# Mutating a minibinder against a tetratricopeptide repeat protein

The starting design is a 65-residue minibinder modelled against a tetratricopeptide repeat protein from Alloprevotella tannerae. All structures and binding effects below, however plausible, are computed rather than measured.

Target: MRELGDLHSGLLGEQGNIQTAWQWYERAAAAGDAAAQNRLGILCENGMGRPRDFAAAAHWYELAAASGETLARFNLALLLSTGRGLQQDGERALQLLAEVAATGDGMGDYYMAELLEKGRGVARDLPAAIRHYEAARAKGVDEAVYALGRLYFAEGQFTVARPYLEAALGLGGNLTRQADRLLQQMPPTD

Starting design: SIEELEEFEDDIDLDDLDNDEDSFDAFIDELQEVFESSGDVSDEAIDVFLEIARMVRRHMIDNND

In silico complex, binder last:
Amino acid sequence: MRELGDLHSGLLGEQGNIQTAWQWYERAAAAGDAAAQNRLGILCENGMGRPRDFAAAAHWYELAAASGETLARFNLALLLSTGRGLQQDGERALQLLAEVAATGDGMGDYYMAELLEKGRGVARDLPAAIRHYEAARAKGVDEAVYALGRLYFAEGQFTVARPYLEAALGLGGNLTRQADRLLQQMPPTD
Amino acid sequence: SIEELEEFEDDIDLDDLDNDEDSFDAFIDELQEVFESSGDVSDEAIDVFLEIARMVRRHMIDNND
């Protein structure tokens, strides 16, 4: 499927990449390829190359999730939690994320924690959010280290937040930059 | 190349993005220009392109509450 996509991009010039992605993923998705269905969902959700369409994104994510595509379960859960393209259903979102977590994928725990921390379509529950962030961290999800630091910082628990934010400084990229910003805003130690 | 996308990702300051759909659309336009100029449509490059968009969307949802 991809050989012609590479050639078309080189021949079609500046705007050929996104149109090539659409052409290839539409064909593969029509053939039942769950990864391609998920990629079309992302393209639809974010308006990449065509106008944003949350309902179409939800449709593609539903198909991919039904085929067992773990990333589509995550993406569908996000749409459910915010009510974009389909009716808001935080309980269904948590169920999908729990299924992901049950496979050992700590991103399921991480997203469950975020839903509970923010109260997206479910009641806000900080103790449960912390437990799920810790579960995600135990499974190697580096984002959970920063999330715990940010959560304690937002609650004004700076002594508890500091070691998490200091650990996040070593994680790289945006996690390091965000952790450093929060550390700069904290009261001095001693 | 995929490196152009990765450099673009490293330069994103998520705290500077306004939390509205017009700001997201402007970001997506900029990301798409980088993707097109990269000349790379491998599955790896497409996955980086899609992940950057998903990361930013994720951040904006988190700050909408």
């Amino acid at each position: 499927m991809r050989e012609l996509g590479d050639l078309h991009s080189g021949l079609l010039g500046e705007q050929g990449n996104i149109q090539t992605a659409w052409q290839w993923y539409e064909r593969a998705a029509a053939a039942g390829d769950a990864a391609a269905q998920n990629r079309l969902g992302i393209l639809c959700e974010n308006g990449m190359g065509r106008p944003r369409d949350f309902a179409a994104a939800a449709h593609w994510y539903e198909l991919a999730a039904a085929s067992g595509e773990t990333l589509a379960r995550f993406n569908l859960a996000l749409l459910l939690s915010t009510g974009r393209g389909l009716q808001q259903d935080g309980e269904r979102a948590l169920q999908l994320l729990a299924e992901v977590a049950a496979t050992g994928d700590g991103m399921g725990d991480y997203y469950m924690a975020e839903l509970l921390e923010k109260g997206r379509g479910v009641a806000r529950d900080l103790p449960a959010a912390i437990r799920h962030y810790e579960a995600a961290r135990a499974k190697g999800v580096d984002e959970a280290v920063y999330a715990l630091g940010r959560l304690y910082f937002a609650e004004g628990q700076f002594t508890v937040a500091r070691p998490y934010l200091e650990a996040a400084l070593g994680l790289g990229g945006n996690l390091t930059r965000q952790a450093d910003r929060l550390l700069q805003q904290m009261p001095p130690t001693d | 190349s995929i490196e152009e996308l990765e450099e673009f990702e490293d330069d994103i300051d998520l705290d500077d993005l306004d939390n509205d759909e017009d700001s997201f659309d402007a970001f997506i336009d900029e990301l798409q220009e980088v993707f097109e100029s990269s000349g790379d449509v491998s599955d790896e490059a497409i996955d980086v392109f899609l992940e950057i968009a998903r990361m930013v969307r994720r951040h904006m949802i988190d700050n909408n509450d």

Binder helices 2 and 3 form most of the interface. Their I28, F35, F49 and L50 cover a largely nonpolar target surface that includes I18, I42, L43 and M48. Around it, the binder's D13, D15, E21, D25, D47 and D62 pair with target arginines. Each mutant is made from, and compared with, the best design so far, called the template.

## The target's G13–I18 segment

The D18E+F35W+V41G mutant is predicted to bind more tightly than the starting design and becomes the template. On helix 2, W35 rests against target N17 and I18 as phenylalanine did, losing a backbone hydrogen bond but also reaching G16. In the following loop, G41 trades valine's packing on target S9 and N17 for a backbone hydrogen bond to G13. Position 18 has no steady contact either way. A broader ring and a more flexible loop may both help, though neither is tested alone.

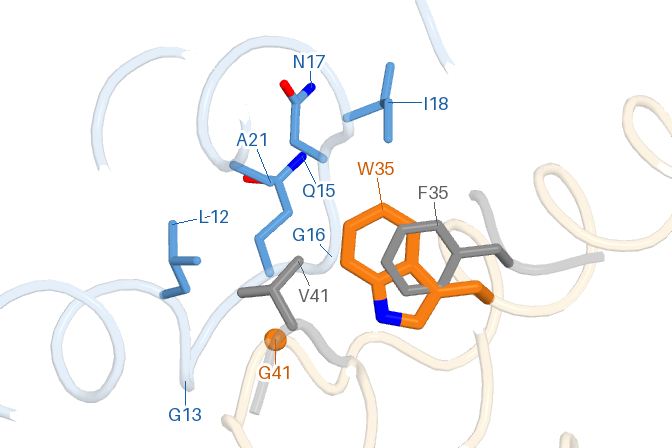
V41G and F35W near target G13, G16, N17 and I18, with old side chains gray, new ones orange and target residues blue. Throughout, dashed lines are the polar contacts of just the one model drawn; some don't hold up in repeat predictions, and the text doesn't count them.

When W35T+E36Y+D47W is applied, the modelled interaction weakens sharply, and no reliable pose emerges. Threonine is probably too small to replace the tryptophan, while aromatic rings displace E36, which bonds to the target's I18 backbone, and helix 3's D47, which pairs with target R39.

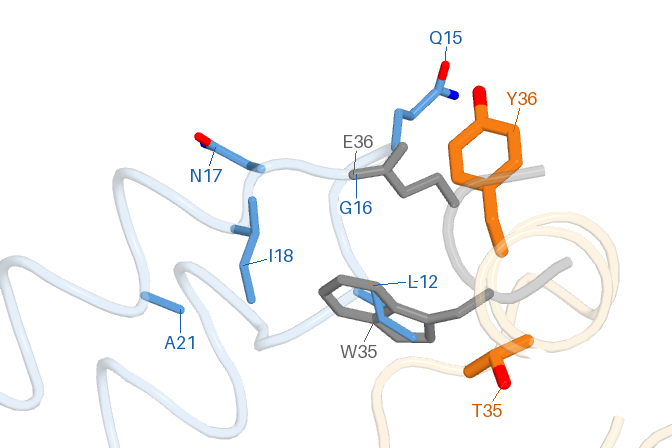
E36Y and W35T beside target G16, N17 and I18.

## Helix 3 and its flanking contacts

R58Q is expected to weaken the complex. On helix 3, R58 lies against target Y111 and hydrogen-bonds to it, whereas the shorter glutamine only grazes L78 and R120. The binder's R54 also loses its hold on target I42 and N75, suggesting that the effect spreads along the helix.

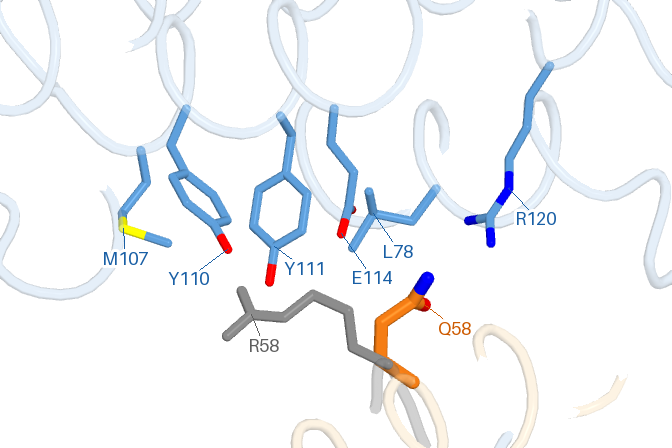
R58Q near target L78, Y111 and R120.

When L14M+D47Y+R57E is introduced, predicted binding is greatly weakened, and the binder cannot be placed with confidence. In the template, loop residue L14 touches target N174, and R57 sits near the like charges of target R52 and R84. Glutamate should suit those arginines, so losing D47's salt bridge or changing L14 seems the likelier cause.

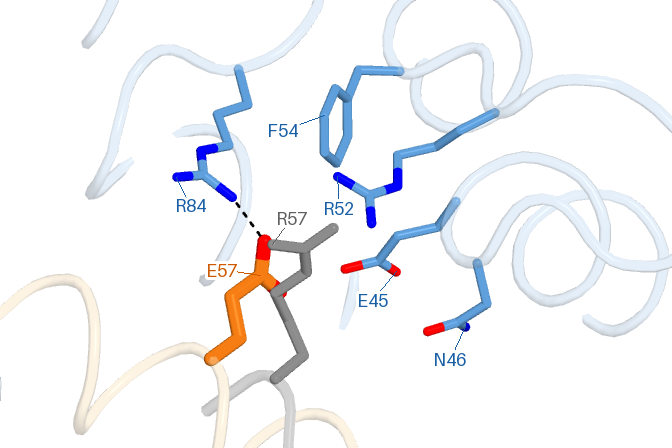
R57E near target E45, R52 and R84.

N19A+W35Y+R57D appears to hurt predicted binding. Loop position 19 stays clear of the target, and Y35 covers the same residues as tryptophan. D57 forms salt bridges with target R52 and R84, but lies near the acidic E45, and the binder's E21 and D25 lose R52. The new charge pairs may partly just replace old ones.

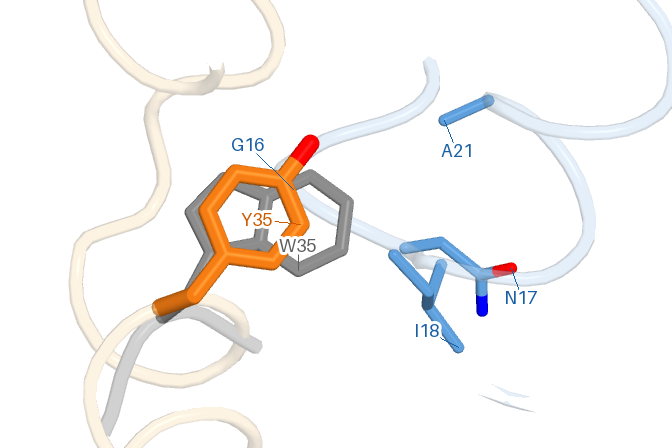
W35Y against target G16, N17 and I18.

The G41P+R57Q+R58Q mutant is computed to bind far less tightly than the template. Proline touches target S9 but loses the bond to G13, plausibly because it lacks a backbone NH and stiffens the loop. Q57 leans on target E45, and Q58 lies against Y111 while hydrogen-bonding to E114. These glutamine contacts look reasonable, making proline a suspect, although R58Q alone also ranked lower.

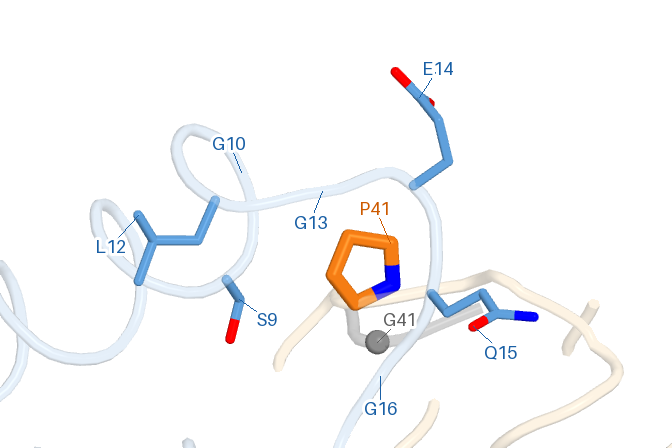
G41P beside target S9 and G13.

With W35F+R54N+R57Q applied, contact with the target should weaken. F35 makes no steady contact here, although it did in the starting design. On helix 3, N54 still touches target I42 but moves its hydrogen bond from N75 to N46, and Q57 bonds to N46 and the E45 backbone. The new polar contacts apparently do not offset the losses, which include the bond from binder R58 to target Y111.

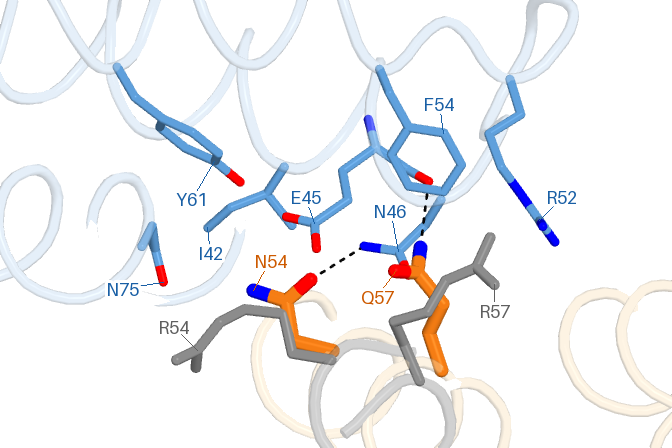
R57Q and R54N near target I42, E45, N46 and N75.

## The patch around target M48

D15A+F49W+A53E is expected to weaken the complex severely and yields no dependable pose. Alanine removes the loop side chain that bonds to target Q178 and pairs with R181. Helix 3's F49 and A53 both touch target M48, where a larger ring may not fit and a carboxylate would have nonpolar surroundings.

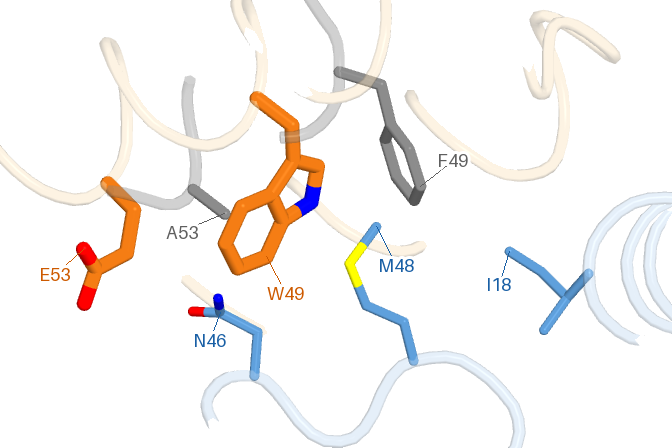
F49W and A53E near target I18, N46 and M48.

Introducing F24M+I28Q+W35Q into the template greatly reduces predicted binding and leaves the binder's placement uncertain. These helix 2 positions had covered target N46, M48 and G16–I18, respectively. Removing the rings and adding polar glutamines probably strips too much nonpolar surface from this face.

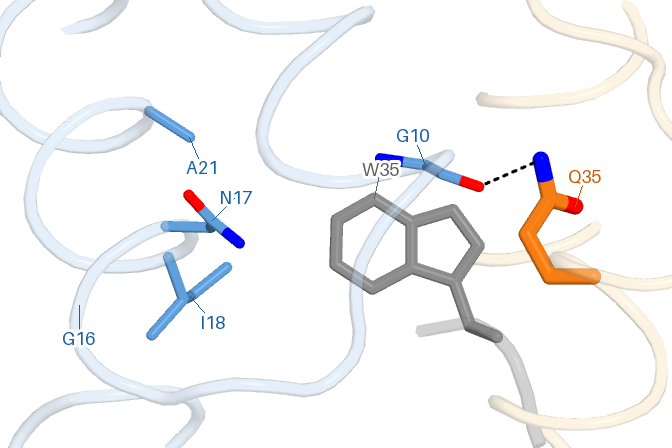
W35Q beside target G16, N17 and I18.

L50F seems to help predicted binding and is carried forward. In the template, helix 3's L50 touches target R39, I42 and M48, and phenylalanine keeps these while also reaching L43. The binder's F49 and A53 lose some packing, but the gain belongs to this single mutation, probably because the ring fills the hydrophobic patch more completely.

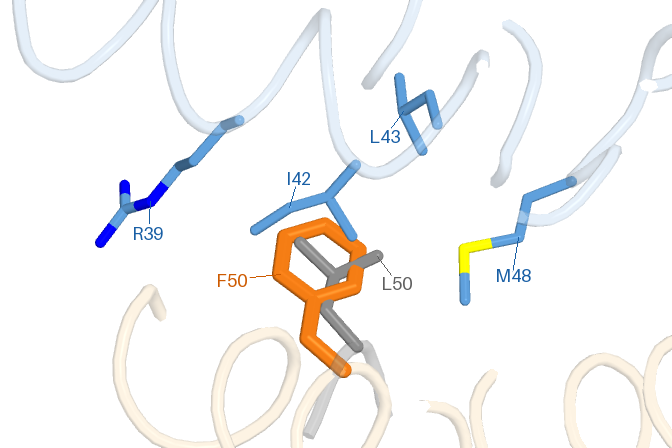
L50F among target R39, I42, L43 and M48.

## The length of helix 3 and the peripheral contacts

The F49M+R57D+R58Q mutant is predicted to bind more tightly and becomes the template. M49 keeps contact with target M48. D57 turns like-charge proximity to target R52 and R84 into salt bridges, despite nearby E45, and Q58 stays on Y111 while bonding to E114. Binder R54 gains a salt bridge to target E45 and contact with L78, while binder E21 loses R84 and D25 loses R52. R57D and R58Q both appeared in lower-ranked mutants, so their value probably depends on context, perhaps on each other or on M49 and F50.

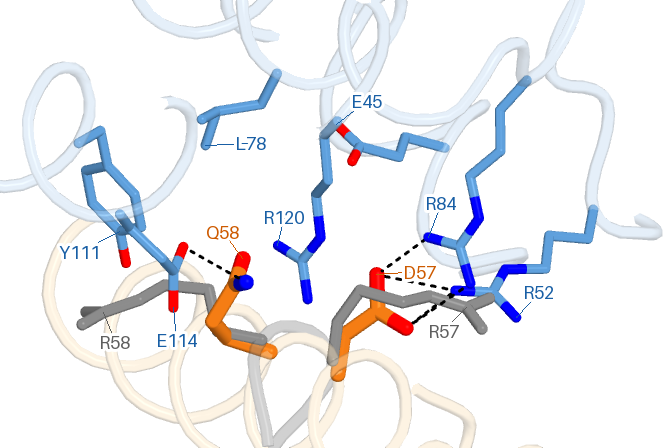
R58Q and R57D near target E45, R52, R84, Y111 and E114.

When I12W+L31Y+E36L is applied, the modelled interaction weakens drastically, with no trustworthy arrangement of the chains. Loop residue I12 bonds to target N174 and R177 through its backbone, and helix 2's L31 only brushes M48, so their contacts say little about why. Leucine cannot reproduce the side-chain bond from E36 to the target's I18 backbone, which may contribute.

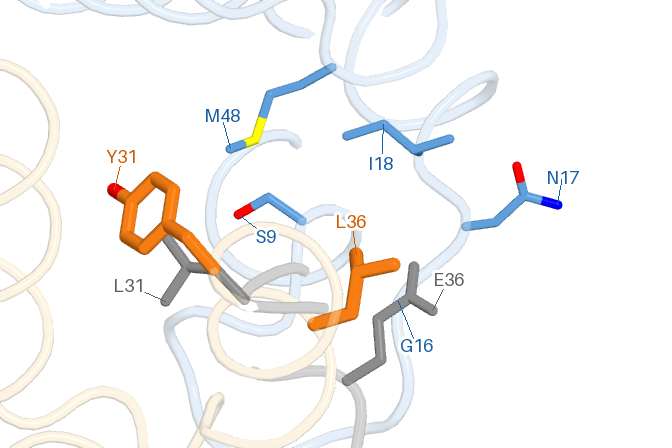
E36L and L31Y near target G16, N17, I18 and M48.

I12E+D15M+F50M is expected to leave the complex much weaker, and its pose is unresolved. It adds charge at position 12, removes D15's salt bridge to target R181 and replaces the F50 ring with a flexible chain. Either of the latter changes could be costly.

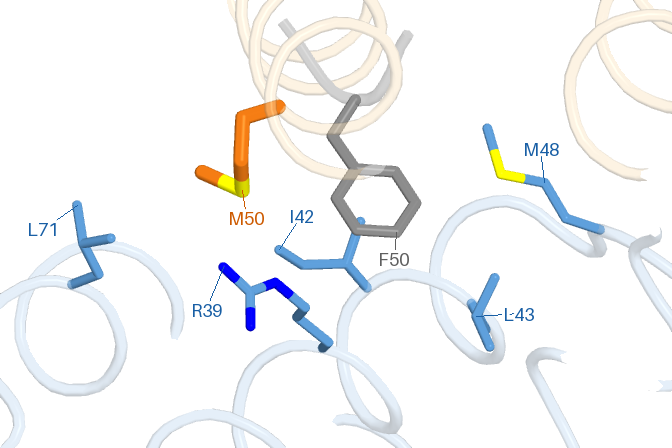
F50M, laid onto the earlier design's pose, near target R39, I42, L43 and M48.

When D43H is introduced, predicted binding is essentially unchanged, and the template keeps D43. On helix 3, this aspartate hydrogen-bonds to target Y25 and pairs with R39. Histidine keeps the hydrogen bond and rests against both residues, so added packing may compensate for the lost salt bridge.

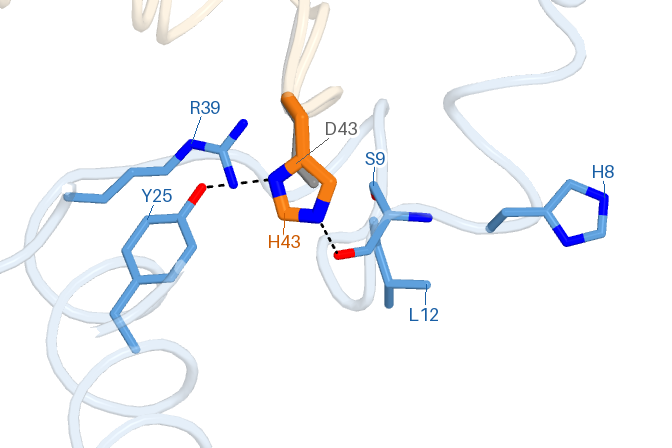
D43H beside target Y25 and R39.

I46L+D47L+F50L appears to hurt predicted binding badly. L46 still touches target Y25, but L47 only skims R39 in place of a salt bridge, and L50 retains I42 and M48 while losing R39 and L43. Binder R54 also loses its pairing with target E45. The result fits the earlier preference for F50 and the poor showing of every mutant lacking D47.

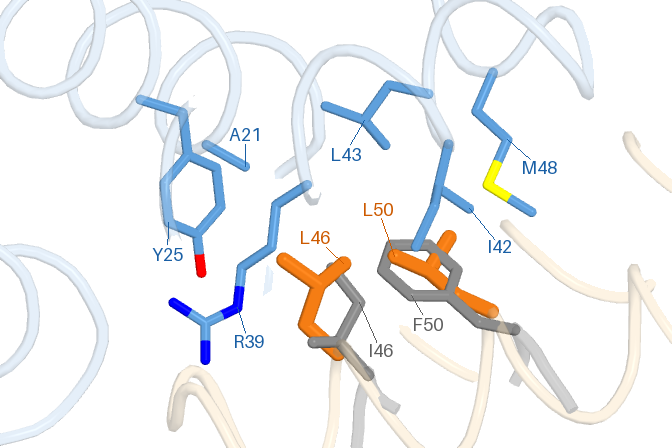
F50L and I46L near target Y25, R39, I42, L43 and M48.

The D10E mutant is computed to bind about as tightly as the template and is not retained. On helix 1, D10 has only marginal contact with target R177. E10 bonds to it through the backbone, so the longer side chain seems to add little.

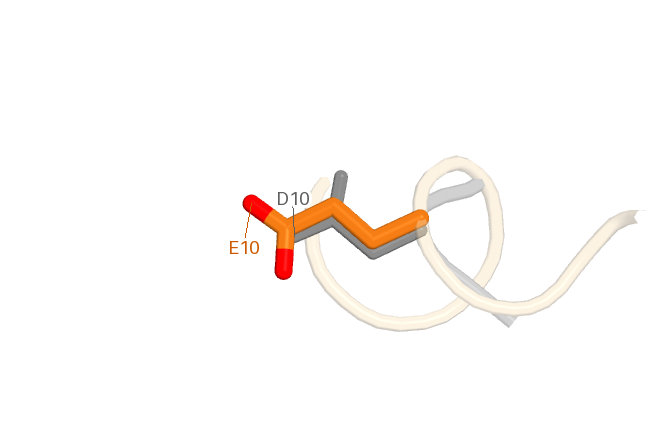
D10E, with no target residue close enough to be drawn.

## The complete interface

The best design carries D18E+F35W+V41G+F49M+L50F+R57D+R58Q. It is predicted to bind far better than the starting design, with a confidently modelled interface.

Final design: SIEELEEFEDDIDLDDLENDEDSFDAFIDELQEVWESSGDGSDEAIDVMFEIARMVDQHMIDNND

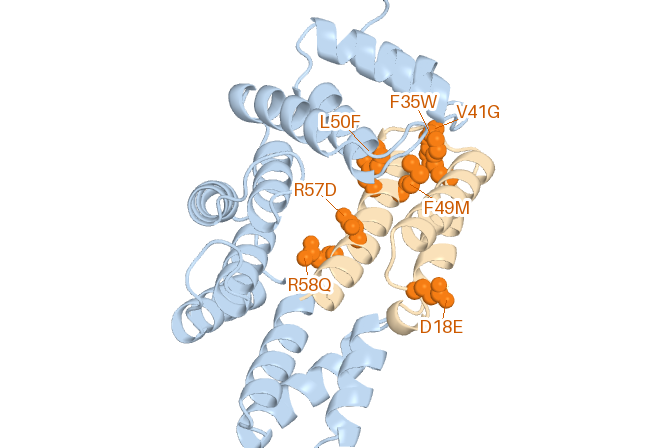
The final complex, with the target pale blue, the binder pale orange and side chains that differ from the start as orange spheres.

The predictions favor a nonpolar center with a charged rim. The clearest preference is phenylalanine at binder position 50, over target R39, I42, L43 and M48. Binder F24, I28 and M49 extend that surface. Against the target's G16–I18 segment, the favored combination is W35, the hydrogen-bonding E36 and a glycine at 41, although G41 shows no steady contact in the final model.

At the rim, the predictions favor acidic binder residues facing target arginines: D13 and D15 at R181, D47 at R39, E21 at R52, and D62 at R120. D57 suits target R52 and R84 in the final context, alongside R54 at target E45 and Q58 at Y111 and E114. Position 43 accepts histidine, and position 10 glutamate.

Changes to avoid include small or polar residues at 35, glutamine at 28, proline at 41, bulk or charge at 49 and 53, and loss of the carboxylates at 15, 36 and 47. Each was tested only in combination, so these cautions are less certain than the predicted preference for F50.